The site on this target, an HTH TetR-type domain-containing protein from Actinomycetes, sets a greasy surface of aromatic and aliphatic side chains among arginines and other polar groups. A binder has to cover the nonpolar part without leaving charges stranded. The structures described here came from computation, as did every verdict on whether a swap strengthened, weakened or maintained binding; nothing was measured.

Target sequence: MRGAGPRRRSCGTHHRIIEQSLCYGEVVPRPRIHDLDVVLDHAEALAVAAGVPAVTIRAVAAASGMSNGAIYHSFGSRAELVARMWIRAARRFLDVQNELVDAALADGSGSAAAVEAVVRAAEAPAEFAERYPASSRLVSVLRHDEVLAAELPDSVAAEVRAQQRGLVAVMRRLSAHLWHREDRRAVEVITACIVDLPTALLLSRDRLADPDTRMRLRAAVRAAVTAGPPPKR

Starting binder: MRRRRRDKERLERLQRWLNMFFFLSLALMRLEALFEADDDDDDGGSSKDKDKKIEEEFEKRYERFSKRYDAVVEFFRRLL

Predicted starting complex, target first:
Amino acid sequence: MRGAGPRRRSCGTHHRIIEQSLCYGEVVPRPRIHDLDVVLDHAEALAVAAGVPAVTIRAVAAASGMSNGAIYHSFGSRAELVARMWIRAARRFLDVQNELVDAALADGSGSAAAVEAVVRAAEAPAEFAERYPASSRLVSVLRHDEVLAAELPDSVAAEVRAQQRGLVAVMRRLSAHLWHREDRRAVEVITACIVDLPTALLLSRDRLADPDTRMRLRAAVRAAVTAGPPPKR
Amino acid sequence: MRRRRRDKERLERLQRWLNMFFFLSLALMRLEALFEADDDDDDGGSSKDKDKKIEEEFEKRYERFSKRYDAVVEFFRRLL
């Protein structure tokens, strides 16, 4: 099995190195990307159903039908597997939020479109939970020190920073579209709308699927934004 | 016995809330670190020095979060 897989490449070309999942030109990464998503799906399901301590290389191998060695080769350790579950959930959230913002900005024009974009960005936690219920539950059960564990490789820490920068970029983008400003005071109104209010209304009371609460969130965000831009310093 | 189960469920809900709060607020820690580095970076420091300052400011904010997380969980564990 090891190194001798049925895909022993007959072509022998430069794009088909013995590491078939590593061929330059991206032929293999798509199957490897699919395999990684399958592993993470099973890991998420275990975390949600049985708790984070139940997520081990062995348990995920058993659930997925993949070998322990294959999973270890891809993730390196249990700690990295756990962190990468969070990273994928964070990427999914960022993708959902960007999609909502993009759609609102494309669907209208001027200040009305910018206001709607902020409202839709604030709804991202609810949309994320609808689209990725396992990922949404996962982020609720992973501790911060499992995500930012000191023993994790620098490359994993860099991916966490990349997700943070992506979310900051959404905040700055919304401020720029809304008020043509990216200074601290303007962006802080955006963060109140898309972080603080959803946290208070949707997350603290487990109301992610409650349409009445979501309607009230939309109303609160719209009011905060239409109060106008804060004074510059 | 039933009281102990109910108390365990309440603590678990608190921890879920804290973890969701971490998920959404982690970017705020980064944003605030970026703003703090910009406020102090008017002297023409190198981009390498600015990146280092950003990470230092982020780590300060994360350390505060971590301490508060632990304190809140411990406080409720003693109550429950």

The starting binder had two helices. The first laid F22, F23, L24 and L28 against the target's nonpolar surface, and reached target R184 with E36 and D39. The second brought Y62, F65 and Y69 to target H144. Each mutant was made from and compared with the best design so far, called the parent. Swaps always refer to the binder, and residues numbered above 80 always belong to the target.

## Mutant 1

Swapping F to A at position 22, Y to F at 62, F to D at 75 and R to K at 77 was expected to hurt binding badly. F22 had touched target W86, H144, V147 and L148, whereas alanine reached only H144. F62 still lay against the target but lacked the hydroxyl that had hydrogen-bonded to H144. Positions 75 and 77 made no stable contact in either form. The missing ring at 22 was a plausible cause, though it was not tested alone.

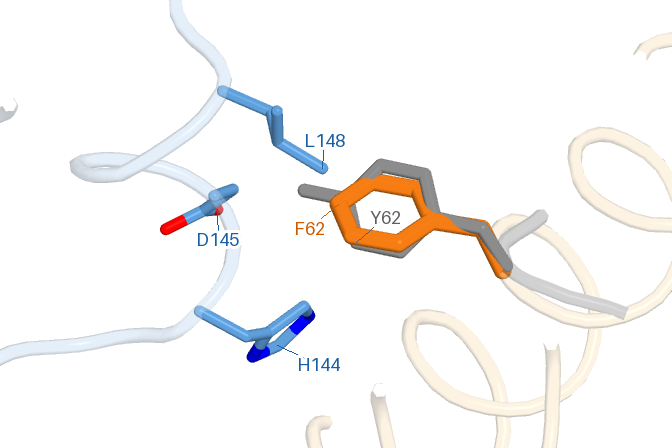
Y to F at binder position 62, with the old side chain gray, the new one orange, and target H144, D145 and L148 blue. Dashes in these pictures mark polar contacts in a single prediction; some don't hold up in repeat predictions, and the text doesn't count them.

## Mutant 2

This mutant combined M to A at position 20, F to Y at 22, L to A at 26 and F to Y at 35, and was expected to hurt severely. A20 only grazed target V139, S140 and L203, where methionine had packed. Y22 left the phenylalanine's partners for R143, and A26 lost W86. Y35 added hydrogen bonds to the backbone of target E182 and D183, which apparently could not repay the lost nonpolar packing.

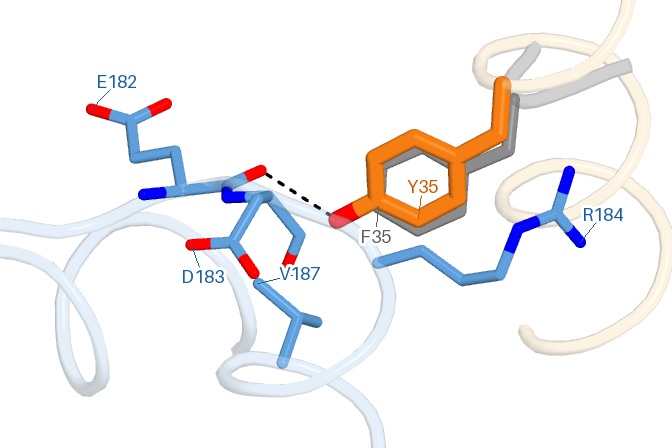
F to Y at position 35, beside target E182, D183, R184 and V187.

## Mutant 3

With Q to E at position 15, F to Y at 22, L to Y at 28 and L to I at 31, the expected harm was large. Y22 again moved to target R143, suggesting that its hydroxyl suited the phenylalanine's spot poorly. Y28 kept T191 but lost M171 and V195, perhaps being too bulky to settle there. I31 retained V168 and V187 and added R172, while position 15 stayed peripheral.

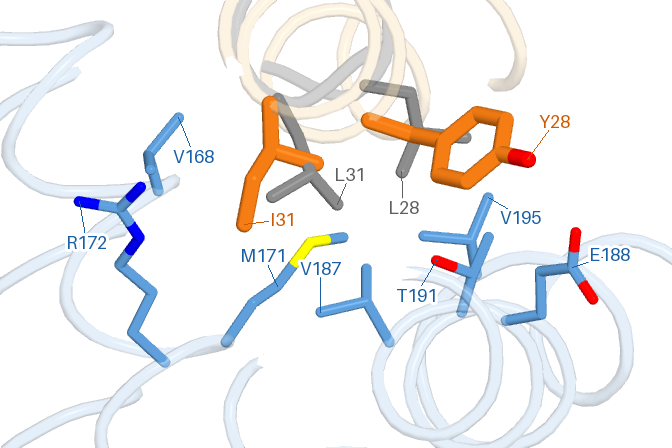
L to I at position 31 and L to Y at 28, near target V168, M171, R172, V187, T191 and V195.

## Mutant 4

The swaps F to Y at position 23, L to A at 26, F to L at 35 and F to L at 65 were expected to hurt greatly. The mutant could not be placed reliably on the target, so its contacts were unknown. In the parent, F23 sat among target W86, A89, A90, F93, F128 and V139. Burying a hydroxyl there could be costly, but the other swaps all shrank interface side chains and may have contributed.

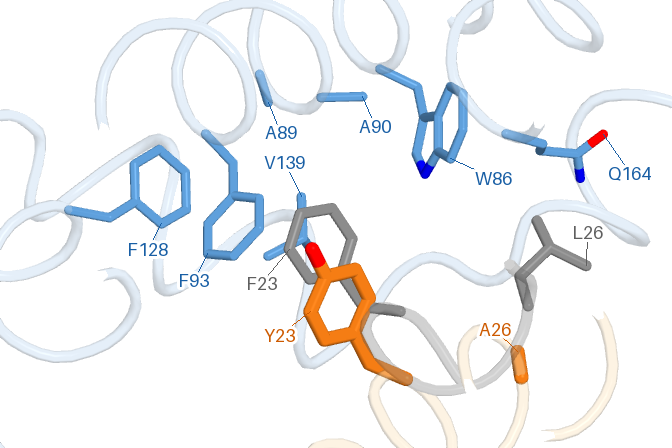
F to Y at position 23 and L to A at 26, with target W86, F93, F128, V139 and Q164.

## Mutant 5

Changing R to N at position 16, L to E at 24, F to E at 35 and S to E at 66 was also expected to hurt badly, and gave no trustworthy bound arrangement. L24 had rested on target F93, P125 and L203, where a carboxylate would find little to replace its water. Glutamate at 35 removed a ring that had covered D183, R184 and V187. Either could have outweighed any relief from taking binder R16 away from target R137.

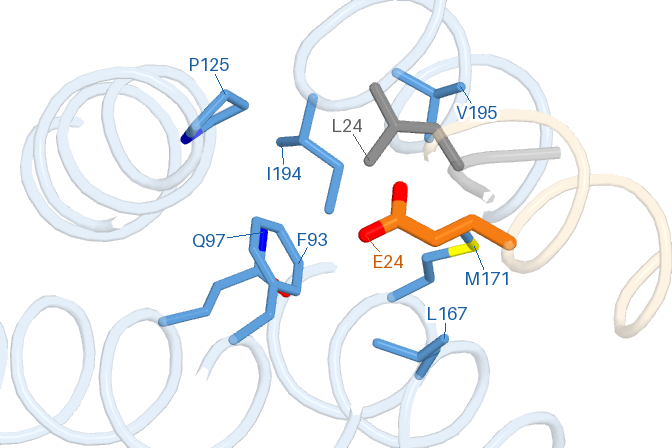
L to E at position 24, among target F93, P125, L167 and V195.

## Mutant 6

Here F to L at position 22, A to V at 27, F to I at 35 and F to L at 65 were together expected to hurt heavily. How this mutant would sit was uncertain. Every new side chain was nonpolar, so greasiness alone was apparently not enough. Flat rings had given way to smaller, branched groups, and valine added a branch where A27 had met target L167.

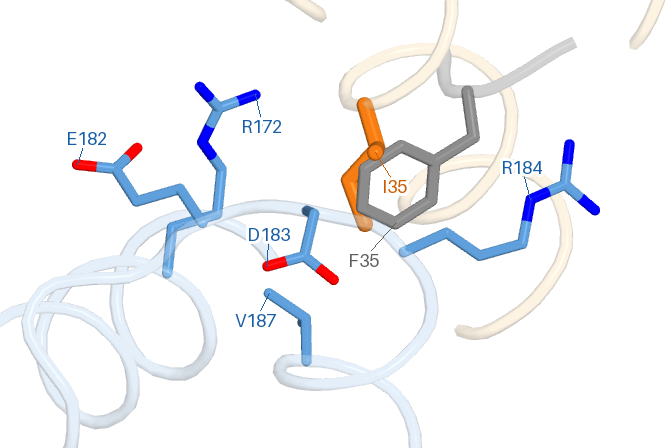
F to I at position 35, near target D183, R184 and V187.

## Mutant 7

Pairing L to R at position 31 with F to W at 65 was expected to hurt. R31 kept target V168 and V187 and gained a hydrogen bond to T191, while W65 still touched H144. Elsewhere, binder F22 lost W86 and N19 lost L142. Placing a charge against valines may have cost more than the new bond returned, though the tryptophan's share was unknown.

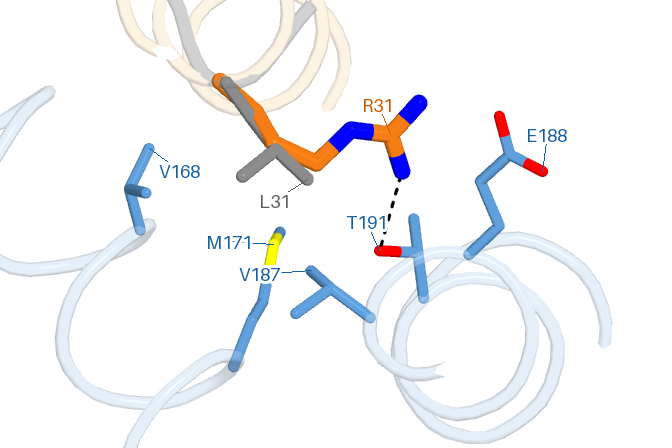
L to R at position 31, beside target V168, V187 and T191.

## Mutant 8

F to A at position 22, R to Y at 30, L to A at 31 and F to M at 65 made a mutant expected to hurt binding. Neither A22 nor M65 held a lasting contact, although both phenylalanines had touched target H144. Y30 ended the like-charge encounter with target R161 but gave up the hydrogen bond to Q164. A31 kept V168 and lost V187. The thinner cover around H144 was one possible explanation.

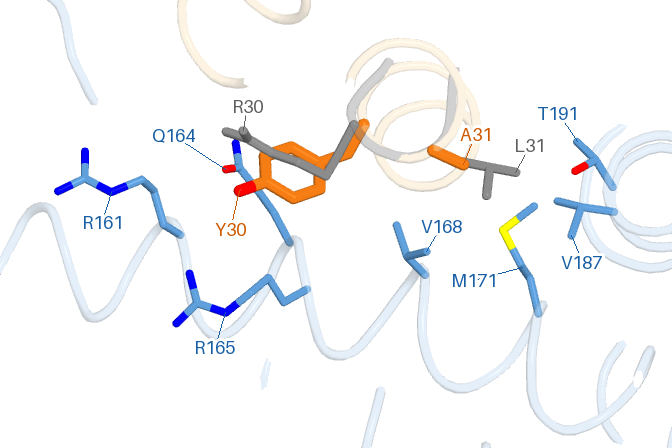
R to Y at position 30 and L to A at 31, with target R161, Q164, R165, V168 and V187.

## Mutant 9

The swaps S to Q at position 25 and E to D at 55 were expected to hurt. Before and after, position 25 only brushed target V195, and position 55 only brushed R161. Binder F23 lost A89 and F128, and L24 lost P125, but the contacts at the swapped positions offered no explanation.

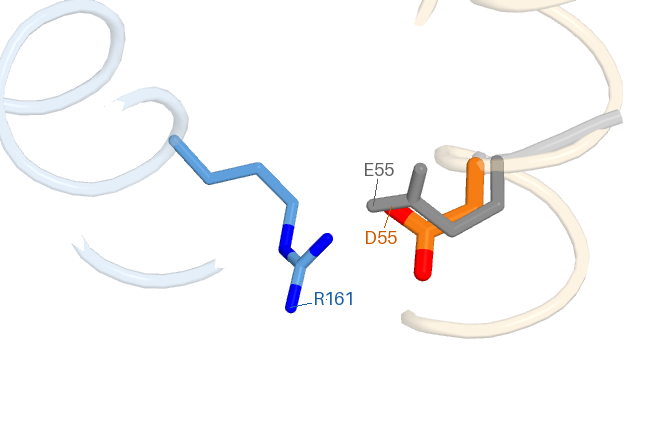
E to D at position 55, near target R161.

## Mutant 10

When L to I at position 31 accompanied E to D at 55, the expected harm was severe. I31 touched target V168 and V187 just as leucine had, and D55 stayed marginal. Farther away, binder F22 lost W86 and L148, and F23 lost A89. Isoleucine and aspartate both favor helices less than the residues they replaced, which might have mattered, but the local contacts did not account for so large a drop.

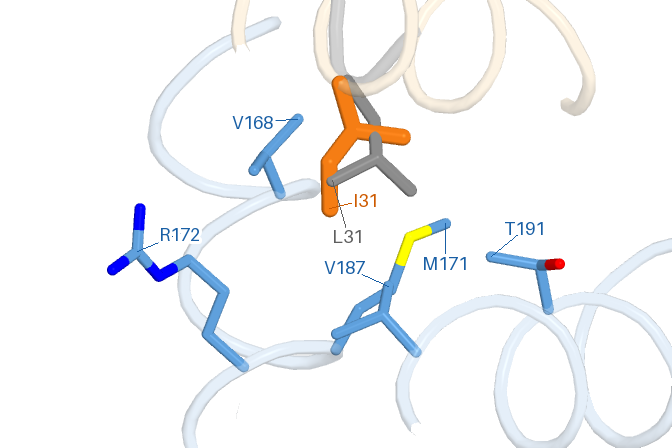
L to I at position 31, with target V168, M171, R172, V187 and T191.

## Mutant 11

Swapping F to L at position 22 and Y to N at 62 was expected to hurt a great deal. L22 kept target W86 and H144 and picked up L142, but lost V147 and L148. N62 still hydrogen-bonded to H144, yet no longer packed against it or L148. Both positions had thus let go of L148, suggesting that the hydrogen bond could not substitute for nonpolar cover. The starting design remained the parent.

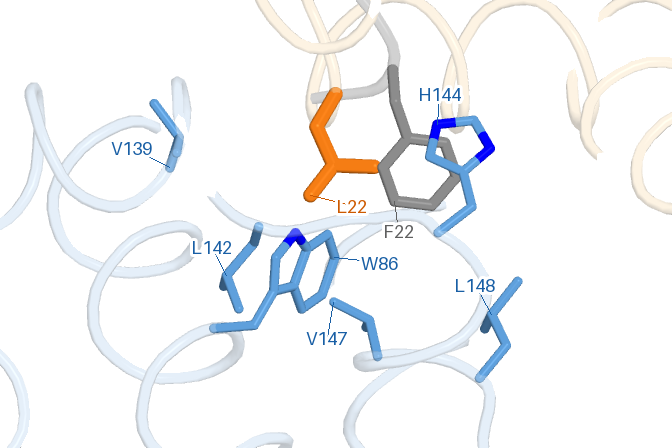
F to L at position 22, among target W86, L142, H144, V147 and L148.

## Mutant 12

The combination of M to F at position 20, F to K at 21, L to V at 28 and L to A at 31 was expected to help. F20 kept target V139 and L203 and traded S140 for the aromatic F128, a natural partner for a ring. K21 still lay against T199, as lysine's long hydrocarbon stem allows. V28 gave up M171, A31 gave up V187, and binder F22 and F23 lost W86 and F128 respectively. Better filling at 20 was a reasonable guess, but no swap was isolated. All four were carried forward in the new parent.

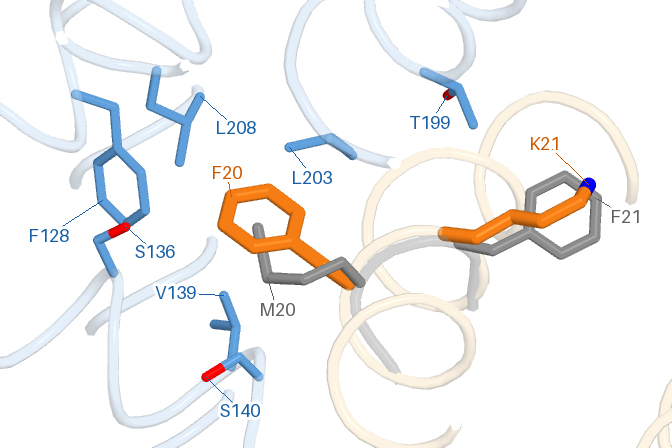
M to F at position 20 and F to K at 21, with target F128, V139, S140, T199 and L203.

## Mutant 13

N to Y at position 19, L to Y at 26, E to D at 36 and Y to Q at 69 were expected to hurt sharply, and no dependable complex emerged. In the parent, N19 hydrogen-bonded to the backbone of target S140, L26 lay against W86 and Q164, E36 paired with R184, and Y69 covered R143 and H144. The larger tyrosines may have crowded the interface, but any of these swaps could have been responsible.

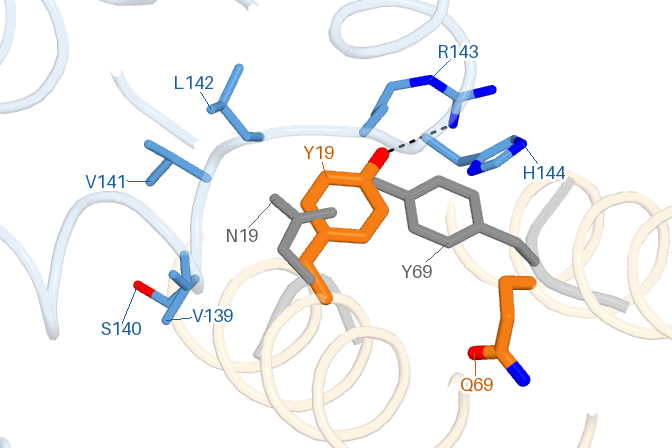
N to Y at position 19 and Y to Q at 69, along target S140, L142, R143 and H144.

## Mutant 14

With L to M at position 26 and Y to L at 62, binding was expected to stay about the same. M26 kept target W86 and Q164 and also reached L148. L62 held L148 but lost H144, hydrogen bond included, while binder F22 lost V147 and L148. That bond therefore seemed dispensable here, possibly because methionine's extra reach compensated. The swaps were not kept.

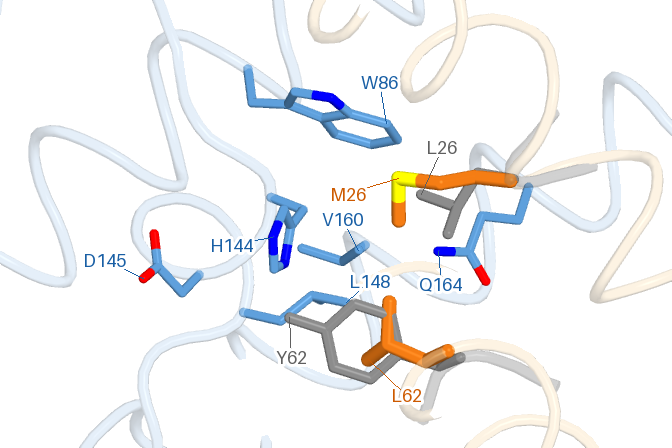
L to M at position 26 and Y to L at 62, near target W86, H144, L148 and Q164.

## Mutant 15

Swapping W to F at position 17 and A to P at 27 was expected to help. In the parent, W17 had touched target L203 and S204; the smaller F17 reached T199 as well. P27 kept L167 and added M171, and binder D70 regained a salt bridge with target R143. Closer packing may have driven the gain, although proline usually strains a helix and its separate effect was unknown. This mutant became the parent.

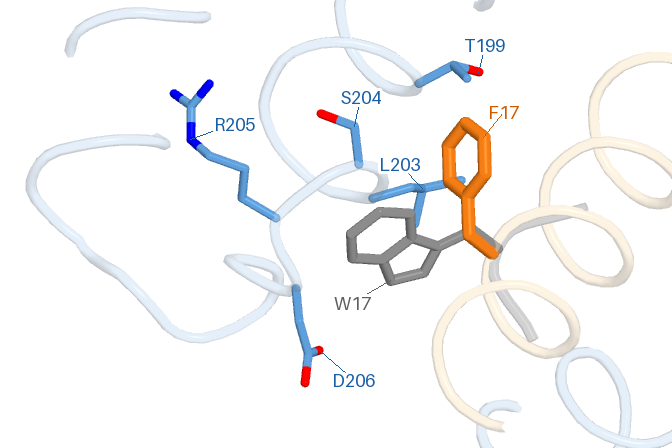
W to F at position 17, beside target T199, L203 and S204.

## Mutant 16

Q to E at position 15 with D to E at 51 was expected to neither help nor hurt appreciably. Position 15 stayed at the fringe near target S140. E51 formed a salt bridge with target R165, where aspartate had made no lasting contact. Such a pair may earn little when it competes with water. The parent was retained.

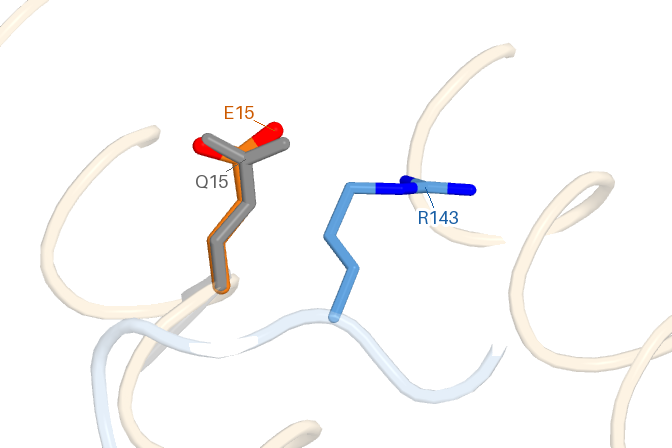
Q to E at position 15, near target R143.

## What the target wants

The best design overall was mutant 15, predicted to bind better than the start and with a confidently modelled interface. It carried F17, F20, K21, P27, V28 and A31.

Final binder: MRRRRRDKERLERLQRFLNFKFFLSLPVMRAEALFEADDDDDDGGSSKDKDKKIEEEFEKRYERFSKRYDAVVEFFRRLL

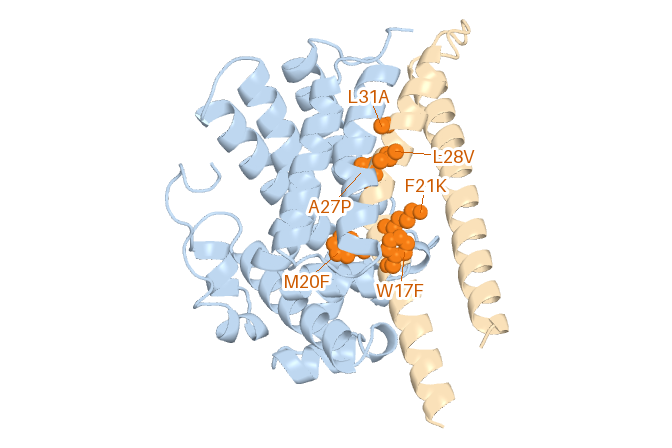
The final complex, with the target pale blue, the binder pale orange, and side chains that differ from the start as orange spheres.

The predictions favored a nonpolar core on the binder's first helix: F20 against target F128, V139 and L203, F23 among W86, F93 and their neighbors, and L24 on F93 and P125. They also favored F22 beside target H144, V147 and L148, and F35 over D183, R184 and V187. Every mutant replacing F22 or F35 was expected to hurt, though other swaps always came along.

Around that core, the preferred design had phenylalanine at 17, lysine at 21 and compact side chains at 27, 28 and 31. Position 62 appeared to need nonpolar bulk more than a hydrogen bond, without that bulk guaranteeing success. The retained polar contacts joined binder N19 to target S140, R30 to Q164, E36 and D39 to R184, and D70 to R143.

The predictions argued against shrinking position 20, putting hydroxyls or charges into the core, and placing tyrosine at 28 or isoleucine or arginine at 31. Since swaps always came in groups, these preferences remained inferences. Overall, the predictions favored well-fitted nonpolar packing over extra hydrogen bonds or salt bridges at the rim.